# Reading an antibody interface on TfoX

The starting design was an antibody Fv placed against a mostly helical patch of the bacterial competence protein TfoX. Every structure and binding outcome here was predicted by computer, not measured.

Target sequence (possibly a single domain): MSKPLQNDLPGLGPKSLAMLAAAGIHDRAALQRLGAVAAYLQIKRAGQPPSLNLLWALEGALTGQHWQTVAREERTRLLLTLDAAQHPPSP

Starting design: VH: QVQLVQSGAEVKKPGASVKVSCKGSGYTFTDYDIHWVRQAPGQRLEWIGEIDPEDGKAKYNQKFKGRVTLTVDISASTAYMELSSLRSEDTAVYYCARELHLGIFTIWGQGTLVTVSS VL: DVVMTQSPLSLPVTPGEPASISCRSSQSVLGNDDKNYLNWYLQKPGQSPQLLIYGGSNRLSGVPDRFSGSGSGTDFTLKISRVEAEDVGVYYCMQGLQLPLTFGQGTKVEIK

The predicted pose of the binder on its target:
Amino acid sequence: MSKPLQNDLPGLGPKSLAMLAAAGIHDRAALQRLGAVAAYLQIKRAGQPPSLNLLWALEGALTGQHWQTVAREERTRLLLTLDAAQHPPSP
Amino acid sequence: QVQLVQSGAEVKKPGASVKVSCKGSGYTFTDYDIHWVRQAPGQRLEWIGEIDPEDGKAKYNQKFKGRVTLTVDISASTAYMELSSLRSEDTAVYYCARELHLGIFTIWGQGTLVTVSS
Amino acid sequence: DVVMTQSPLSLPVTPGEPASISCRSSQSVLGNDDKNYLNWYLQKPGQSPQLLIYGGSNRLSGVPDRFSGSGSGTDFTLKISRVEAEDVGVYYCMQGLQLPLTFGQGTKVEIK
């Protein structure tokens, strides 16, 4: 099963799409429901920790920004969201 | 989980050197800069420098000019701070911290007490 | 170096009462992106510092809403609307705009 995801996820290469698929994220709608941070964490739980370049690319695919723009302009927001998601409060 | 774990306390004589380690876990080590900050007894926090683990490039507070060296061992996910020509005023707790962006430190090591005395 | 000056340096507070801490910088910490690079840390007794507020006014997730930050440029304030026993410690402001990164003197908050 090497077919790419069938949707318009600009800026995501074959390796990134494979990581999404391996984590059970198969289209843009699924990625959009999760958001970039939750998707990144879902991929992380499925294997080795991916680099933050993946996080920037996931956000860019959803927002239409280039991943380098995301890395420069959204770092604080995305990483604070990531930190919060890795340490959620217990119910 | 995400954490930074530092090496244990050190007692040194004036003129010696000390090397403190800071091991990161639970994240991709090369994705975040590591900063070093110290706190002498009764004093404010004082920034020592930072290192980018991806390329090993460090920046230093001029106050420590020529006495501090920051390094990383990527394969061990560990940063090091070496301070040479120790003086009694270098007695402090030394912290490493992981930087998100421009002084935003959400993850800190537990601190390493360095005592310099004759 | 950007000098950070806090007042008061010691702040004894009755539980349930408000607290207010001032921080002034010798140079503006407002970046070209119109964001303030001013952060507030709490160091509880025997612990490493922990982030409370970033960018002058943004509360870190998990920080209680009784903490609030305000101000811009050179003049910033941290407020605790109702001080609790767990809030004791030393509060530091810190600027992240220019190297070297610099901290205020600290404000020791304690229950009287």

The prefixes H: and L: mark the antibody's heavy and light chains, each numbered sequentially. Unprefixed residues belong to TfoX.

CDR-H1 lay along Lys44 and the stretch from Pro49 to Leu52. CDR-H3 met the helix carrying Arg75, Thr76, Leu79 and Leu80, while H:Arg98 and H:Thr106 held Asp83. L:Tyr54 and L:Leu60 also rested against Leu80.

## CDR-H3 and the target helix

The first candidate carried H:L100N. The original leucine lay against Leu79 and Leu80, with its backbone hydrogen-bonded to Arg75. Predicted binding was far weaker, and the antibody could not be placed reliably. A polar amide is probably a poor partner for the target's leucines.

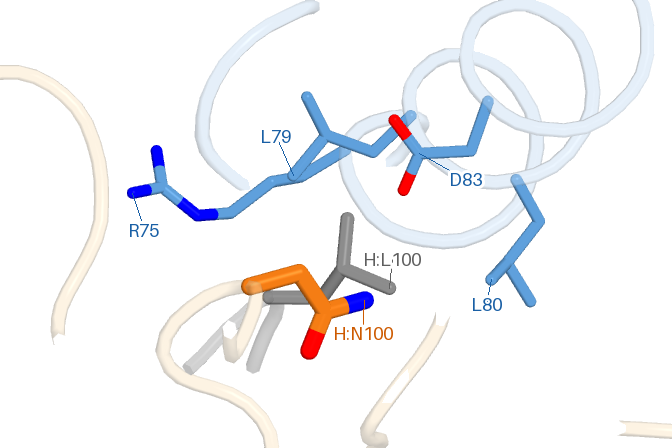
H:L100N, with the old side chain gray, the new one orange, and target residues Arg75, Leu79, Leu80 and Asp83 blue. Dashes in these pictures mark polar contacts in a single prediction; the discussion ignores those that don't recur across predictions.

Next door, H:H101Q replaced a histidine that leaned on Arg75 and hydrogen-bonded to Thr76. The candidate scored about level with the starting design, which remained the reference, the best design so far. Glutamine reproduced those contacts, although L:Leu60 left Leu80, so the histidine ring itself seemed dispensable.

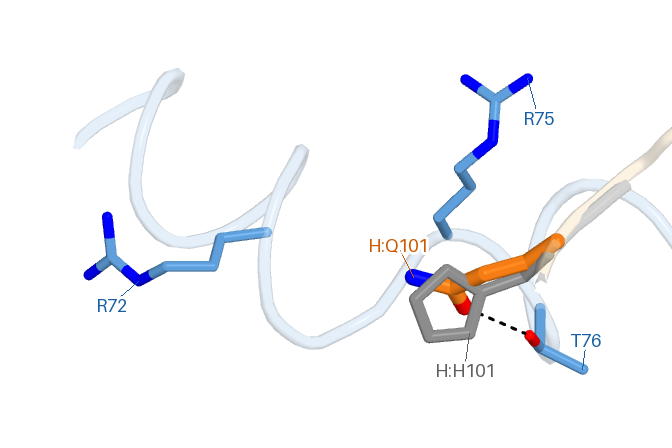
H:H101Q beside Arg72, Arg75 and Thr76.

## CDR-H1 and CDR-H3 side by side

H:G26D added an acidic side chain where glycine had offered only a backbone hydrogen bond to Lys44. Computed binding went up, and this candidate became the reference. Aspartate kept the backbone bond and formed a salt bridge with the same lysine. That charge pair apparently outweighed the loss of packing between L:Tyr54 and Thr76 and between L:Leu60 and Leu80.

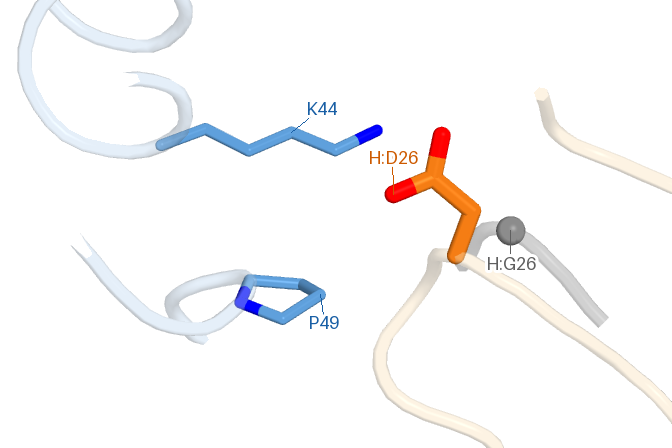
H:G26D with Lys44 and Pro49.

The next candidate combined H:D31N, H:L100Q and H:H101F. H:Asp31 had nestled against Ser51 and Leu52, hydrogen-bonding to the Leu52 backbone and, through its own backbone, to Arg75. The other two residues had faced the helix. The result was a large predicted loss, with no dependable binding geometry. This candidate alone could not show which change was responsible.

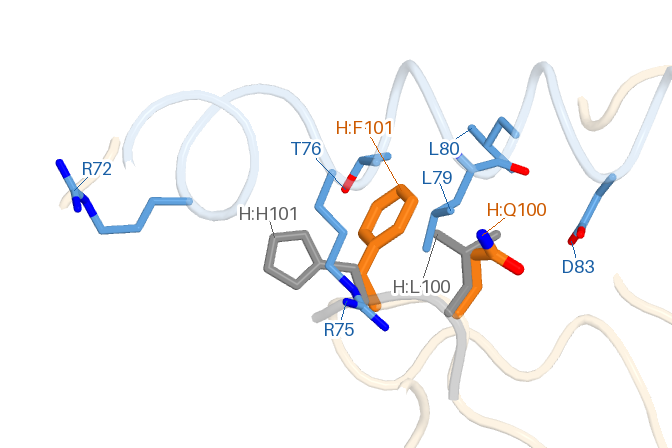
H:L100Q and H:H101F laid onto the reference pose near Arg75, Thr76, Leu79 and Leu80.

H:L100F exchanged the leucine touching Leu79 and Leu80 for an aromatic ring. It scored far below the reference, and the antibody's position became uncertain. Hydrophobicity was evidently not enough: the larger, rigid ring may not have fitted.

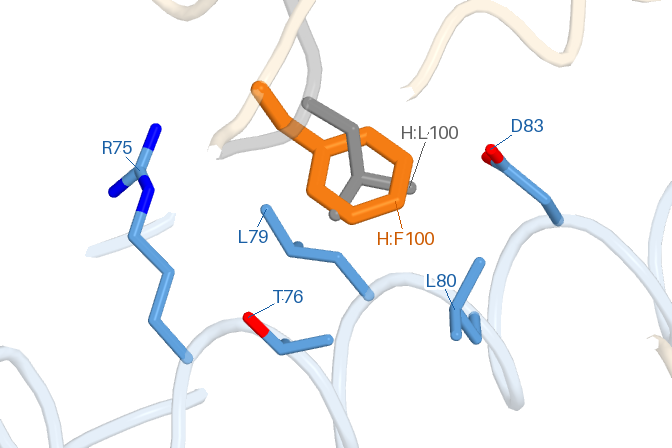
H:L100F near Arg75, Thr76, Leu79, Leu80 and Asp83.

On its own, H:D31N removed the charge from the aspartate touching Ser51, Leu52 and Arg75. The modelled interface deteriorated sharply. Asparagine still touched Leu52 but hydrogen-bonded to Tyr40 instead, while H:Asp26 lost its hold on Lys44 and H:Thr28 its bond to the Pro49 backbone. A carboxylate readily accepts hydrogen bonds from backbone amides, and this one probably kept the whole loop in register.

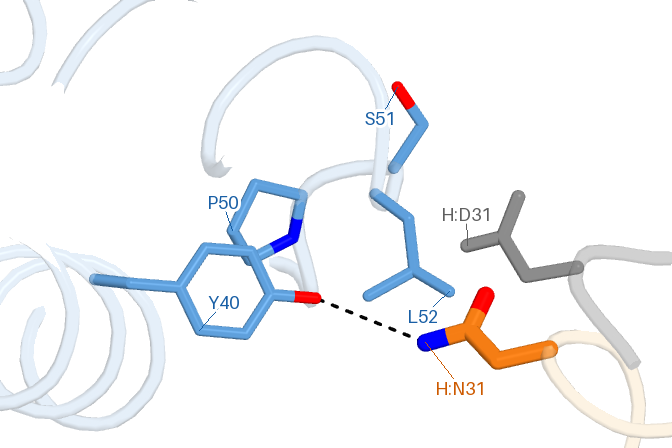
H:D31N among Tyr40, Pro50, Ser51 and Leu52.

H:H101F put a nonpolar ring where histidine had contacted Arg75 and Thr76. Computed binding went down steeply. Phenylalanine stayed against Arg75 but could not hydrogen-bond to Thr76, and added packing from H:Val2 and the light chain did not compensate. Since glutamine had been tolerated, this spot may prefer a polar or less bulky side chain.

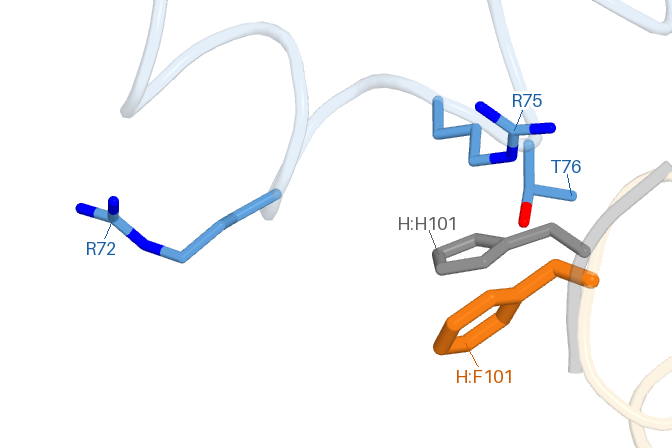
H:H101F with Arg72, Arg75 and Thr76.

H:Y27I altered a tyrosine that only grazed Pro49. The candidate scored far below the reference and yielded no trustworthy pose. So faint a contact does not explain this, but the tyrosine may have supported the shape of CDR-H1 from within.

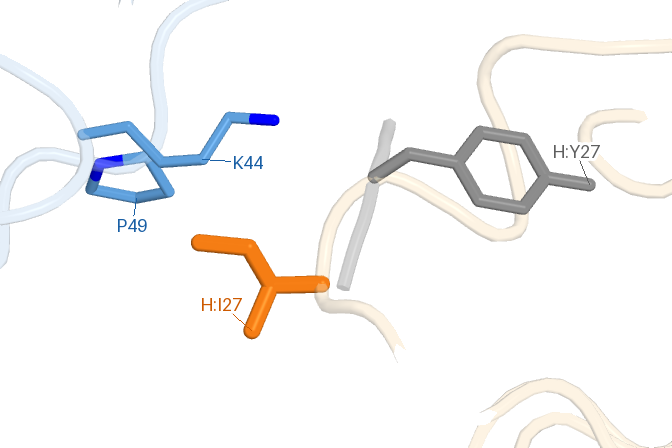
H:Y27I near Lys44 and Pro49.

With H:L100I, the leucine against Leu79 and Leu80 became its isomer. Predicted binding was stronger, and the change joined H:G26D in the reference. Isoleucine kept that packing and the backbone bond to Arg75. L:Leu60 returned to Leu80, while H:His101 let go of Arg75 and Thr76. Branching closer to the backbone perhaps gave a snugger fit at the same size.

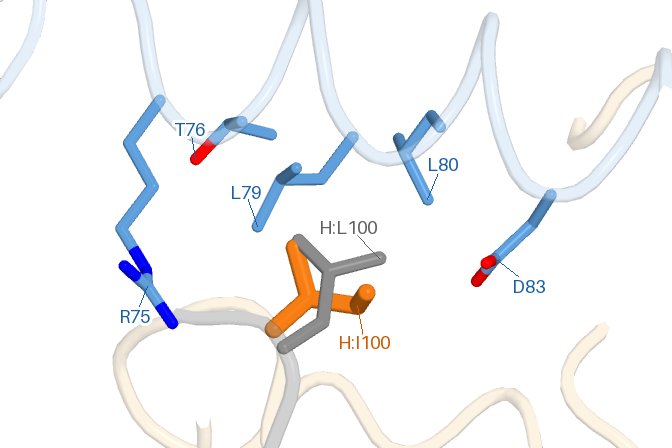
H:L100I facing Arg75, Thr76, Leu79, Leu80 and Asp83.

H:D31N was then applied to this reference, where the aspartate still engaged Ser51, Leu52 and Arg75. A large predicted loss followed. Asparagine again turned to Tyr40, the salt bridge from H:Asp26 to Lys44 broke, and H:Thr28 lost Pro49 and Ser51. The repeat strengthened the case that H:Asp31 positioned its neighbours.

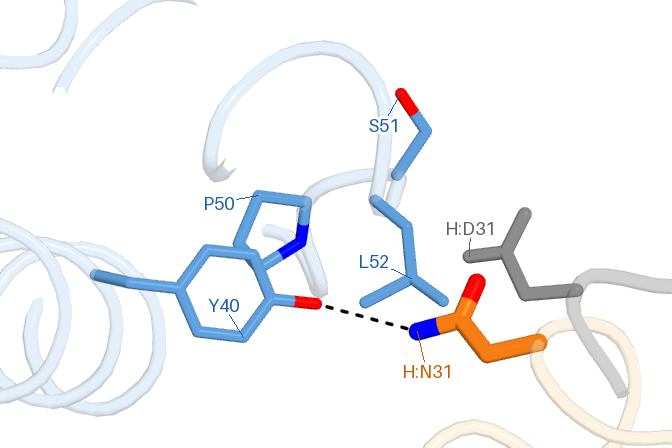
H:D31N beside Tyr40, Pro50, Ser51 and Leu52.

## The light chain and the end of CDR-H1

L:L97V shortened a CDR-L3 leucine that had no lasting contact with TfoX. Computed binding was essentially unchanged, and the reference stayed. Valine did not engage the target either, which probably explains the indifference.

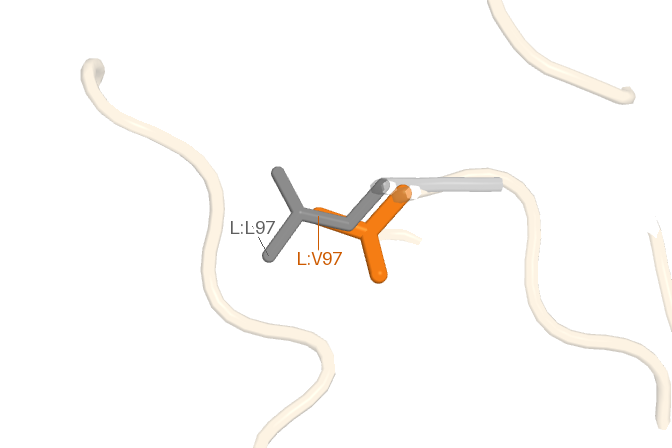
L:L97V, with no target residue close enough to draw.

H:D33P replaced an aspartate that likewise lacked a regular partner on the target. The modelled interface deteriorated. Proline merely brushed Arg75, and H:His101 regained Arg75 and Thr76, so the contacts offer no clear explanation. Proline's constrained backbone may have strained the loop.

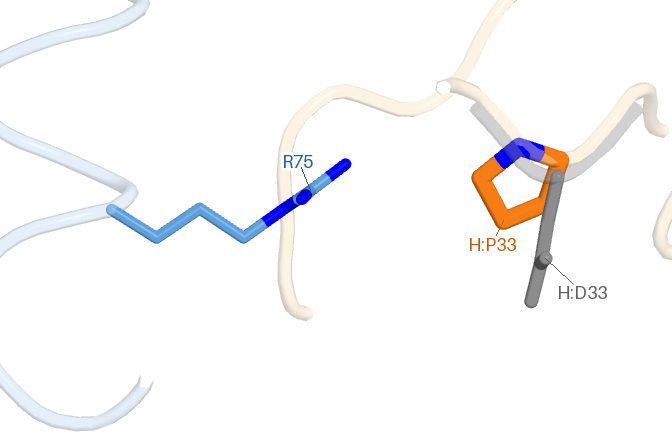
H:D33P near Arg75.

H:Y32E substituted an acid for the tyrosine spanning Leu52 and Leu79. Predicted binding was much weaker, and no reliable arrangement emerged. The change probably both uncovered a hydrophobic patch and set a charge against it.

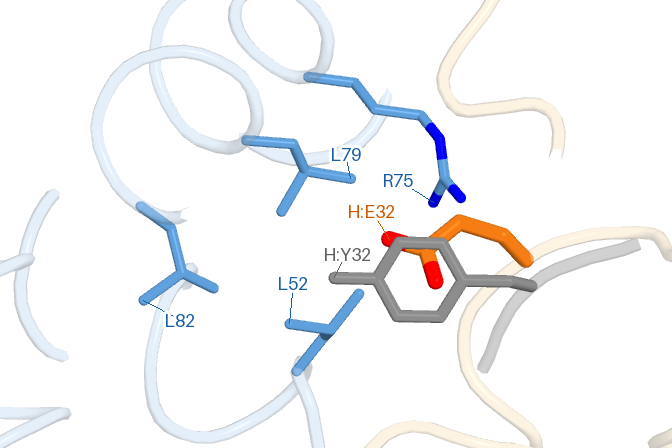
H:Y32E laid onto the reference pose beside Leu52, Arg75, Leu79 and Leu82.

L:Y54F removed the hydroxyl from a framework tyrosine resting on Thr76 and Leu80. It scored about the same as the reference and was not kept. Phenylalanine made the same contacts, suggesting that the ring was sufficient.

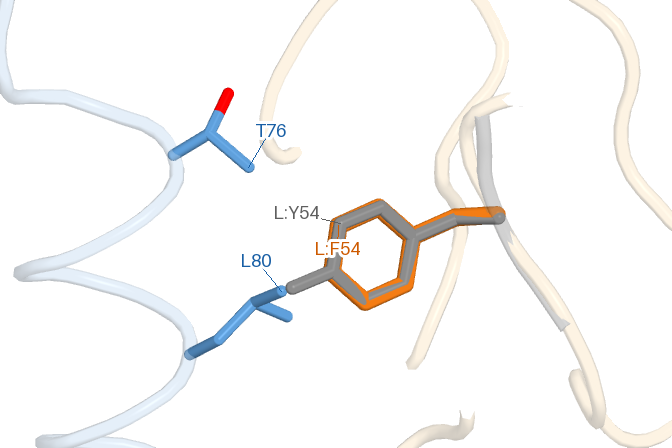
L:Y54F against Thr76 and Leu80.

## CDR-H3 and its surroundings

Another candidate joined H:D26G, H:I100L and H:G103K. The aspartate had paired with Lys44 and the isoleucine had covered Leu79 and Leu80, while H:Gly103 had no consistent contact. Computed binding went far down. The pose shifted: H:Gly26 bonded to Gln86, H:Leu100 touched Thr76, Leu79 and Leu80 without bonding to Arg75, and H:Thr28 lost Pro49 through Ser51. H:Lys103 found no partner. Undoing both earlier gains probably contributed, though the lysine may also have unsettled the pose.

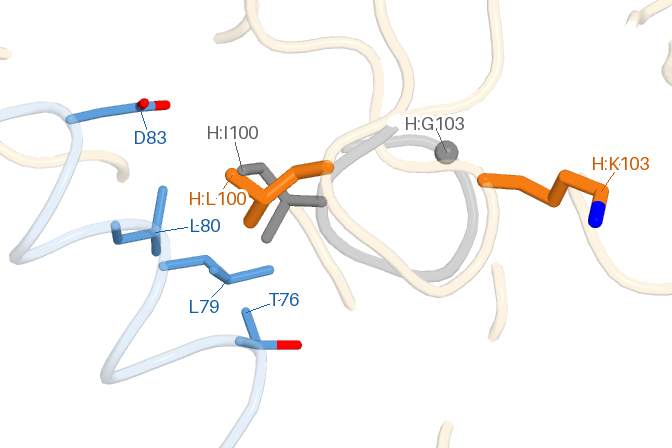
H:I100L and H:G103K with Thr76, Leu79, Leu80 and Asp83.

H:I100H, H:T106N and L:S61M together changed the isoleucine on the target's leucines, a threonine hydrogen-bonded to Asp83, and a serine that skimmed Ala84. The predicted loss was large, and the pose was too uncertain to read. A polar ring at H:100 is a plausible cause, but none of these changes was tested alone.

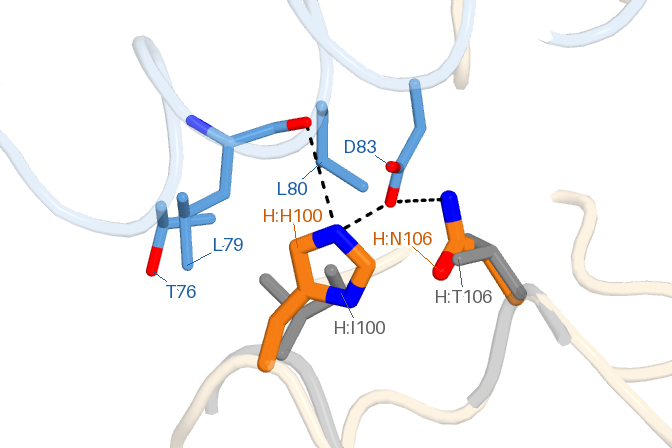
H:I100H and H:T106N near Thr76, Leu79, Leu80 and Asp83.

H:D31R, H:I100L and H:I104D replaced the aspartate bonded to Leu52, the isoleucine on Leu79 and Leu80, and another isoleucine lightly touching Thr76 and Leu80. This candidate scored far below the reference, without a settled placement. Arginine near Arg75 and aspartate near Leu80 could both be unfavourable, though their effects cannot be separated.

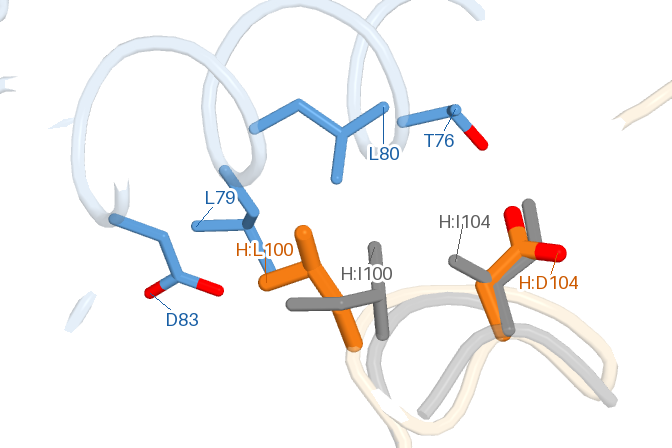
H:I100L and H:I104D laid onto the reference pose by Thr76, Leu79, Leu80 and Asp83.

H:E54K in CDR-H2, H:L102R and L:L97V all changed residues without persistent target contacts. They brought a predicted gain, and all three entered the reference. The new residues made no steady contacts either, leaving the gain unexplained by direct interactions. L:L97V alone had been neutral, which hints at the heavy-chain pair, perhaps acting through added positive charge or loop shape.

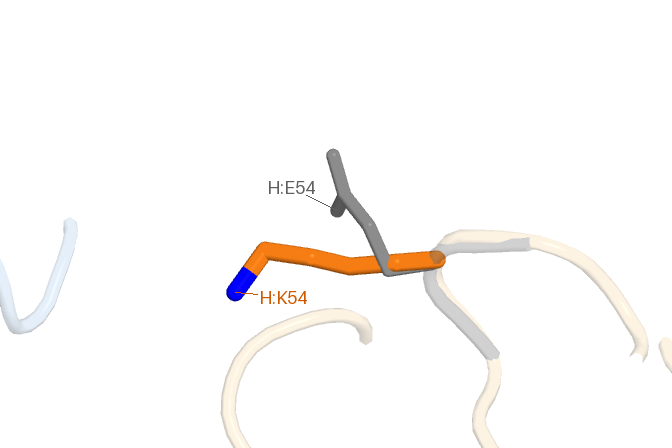
H:E54K, with no target residue close enough to draw.

## The whole interface

That last candidate was the best overall, with predicted binding far stronger than at the start. It carried H:G26D, H:E54K, H:L100I, H:L102R and L:L97V. Its confidently modelled interface also included H:Val2 and H:Ile107 against His87.

Final design: VH: QVQLVQSGAEVKKPGASVKVSCKGSDYTFTDYDIHWVRQAPGQRLEWIGEIDPKDGKAKYNQKFKGRVTLTVDISASTAYMELSSLRSEDTAVYYCAREIHRGIFTIWGQGTLVTVSS VL: DVVMTQSPLSLPVTPGEPASISCRSSQSVLGNDDKNYLNWYLQKPGQSPQLLIYGGSNRLSGVPDRFSGSGSGTDFTLKISRVEAEDVGVYYCMQGVQLPLTFGQGTKVEIK

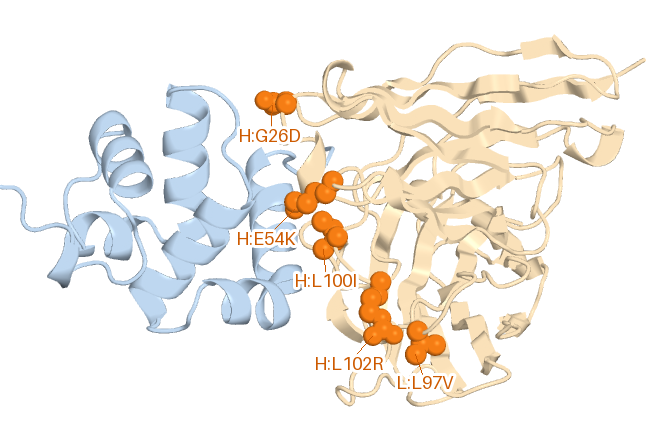
The final complex, with TfoX pale blue, the antibody pale orange, and side chains that differ from the start as orange spheres.

The predictions favoured aspartate at H:26 to pair with Lys44, aspartate at H:31 to meet the Leu52 backbone, and tyrosine at H:32 to cover Leu52 and Leu79. At H:100 they favoured a medium-sized aliphatic side chain against Leu79 and Leu80, with isoleucine ahead of leucine. Histidine or glutamine served at H:101, and tyrosine or phenylalanine at L:54. H:Thr28 on the target's loop and H:Arg98 and H:Thr106 on Asp83 were retained, though never tested individually.

The changes to avoid, by these predictions, were polar or aromatic residues at H:100, loss of the charge at H:31, an acid at H:32, proline at H:33, phenylalanine at H:101, and isoleucine in place of H:Tyr27.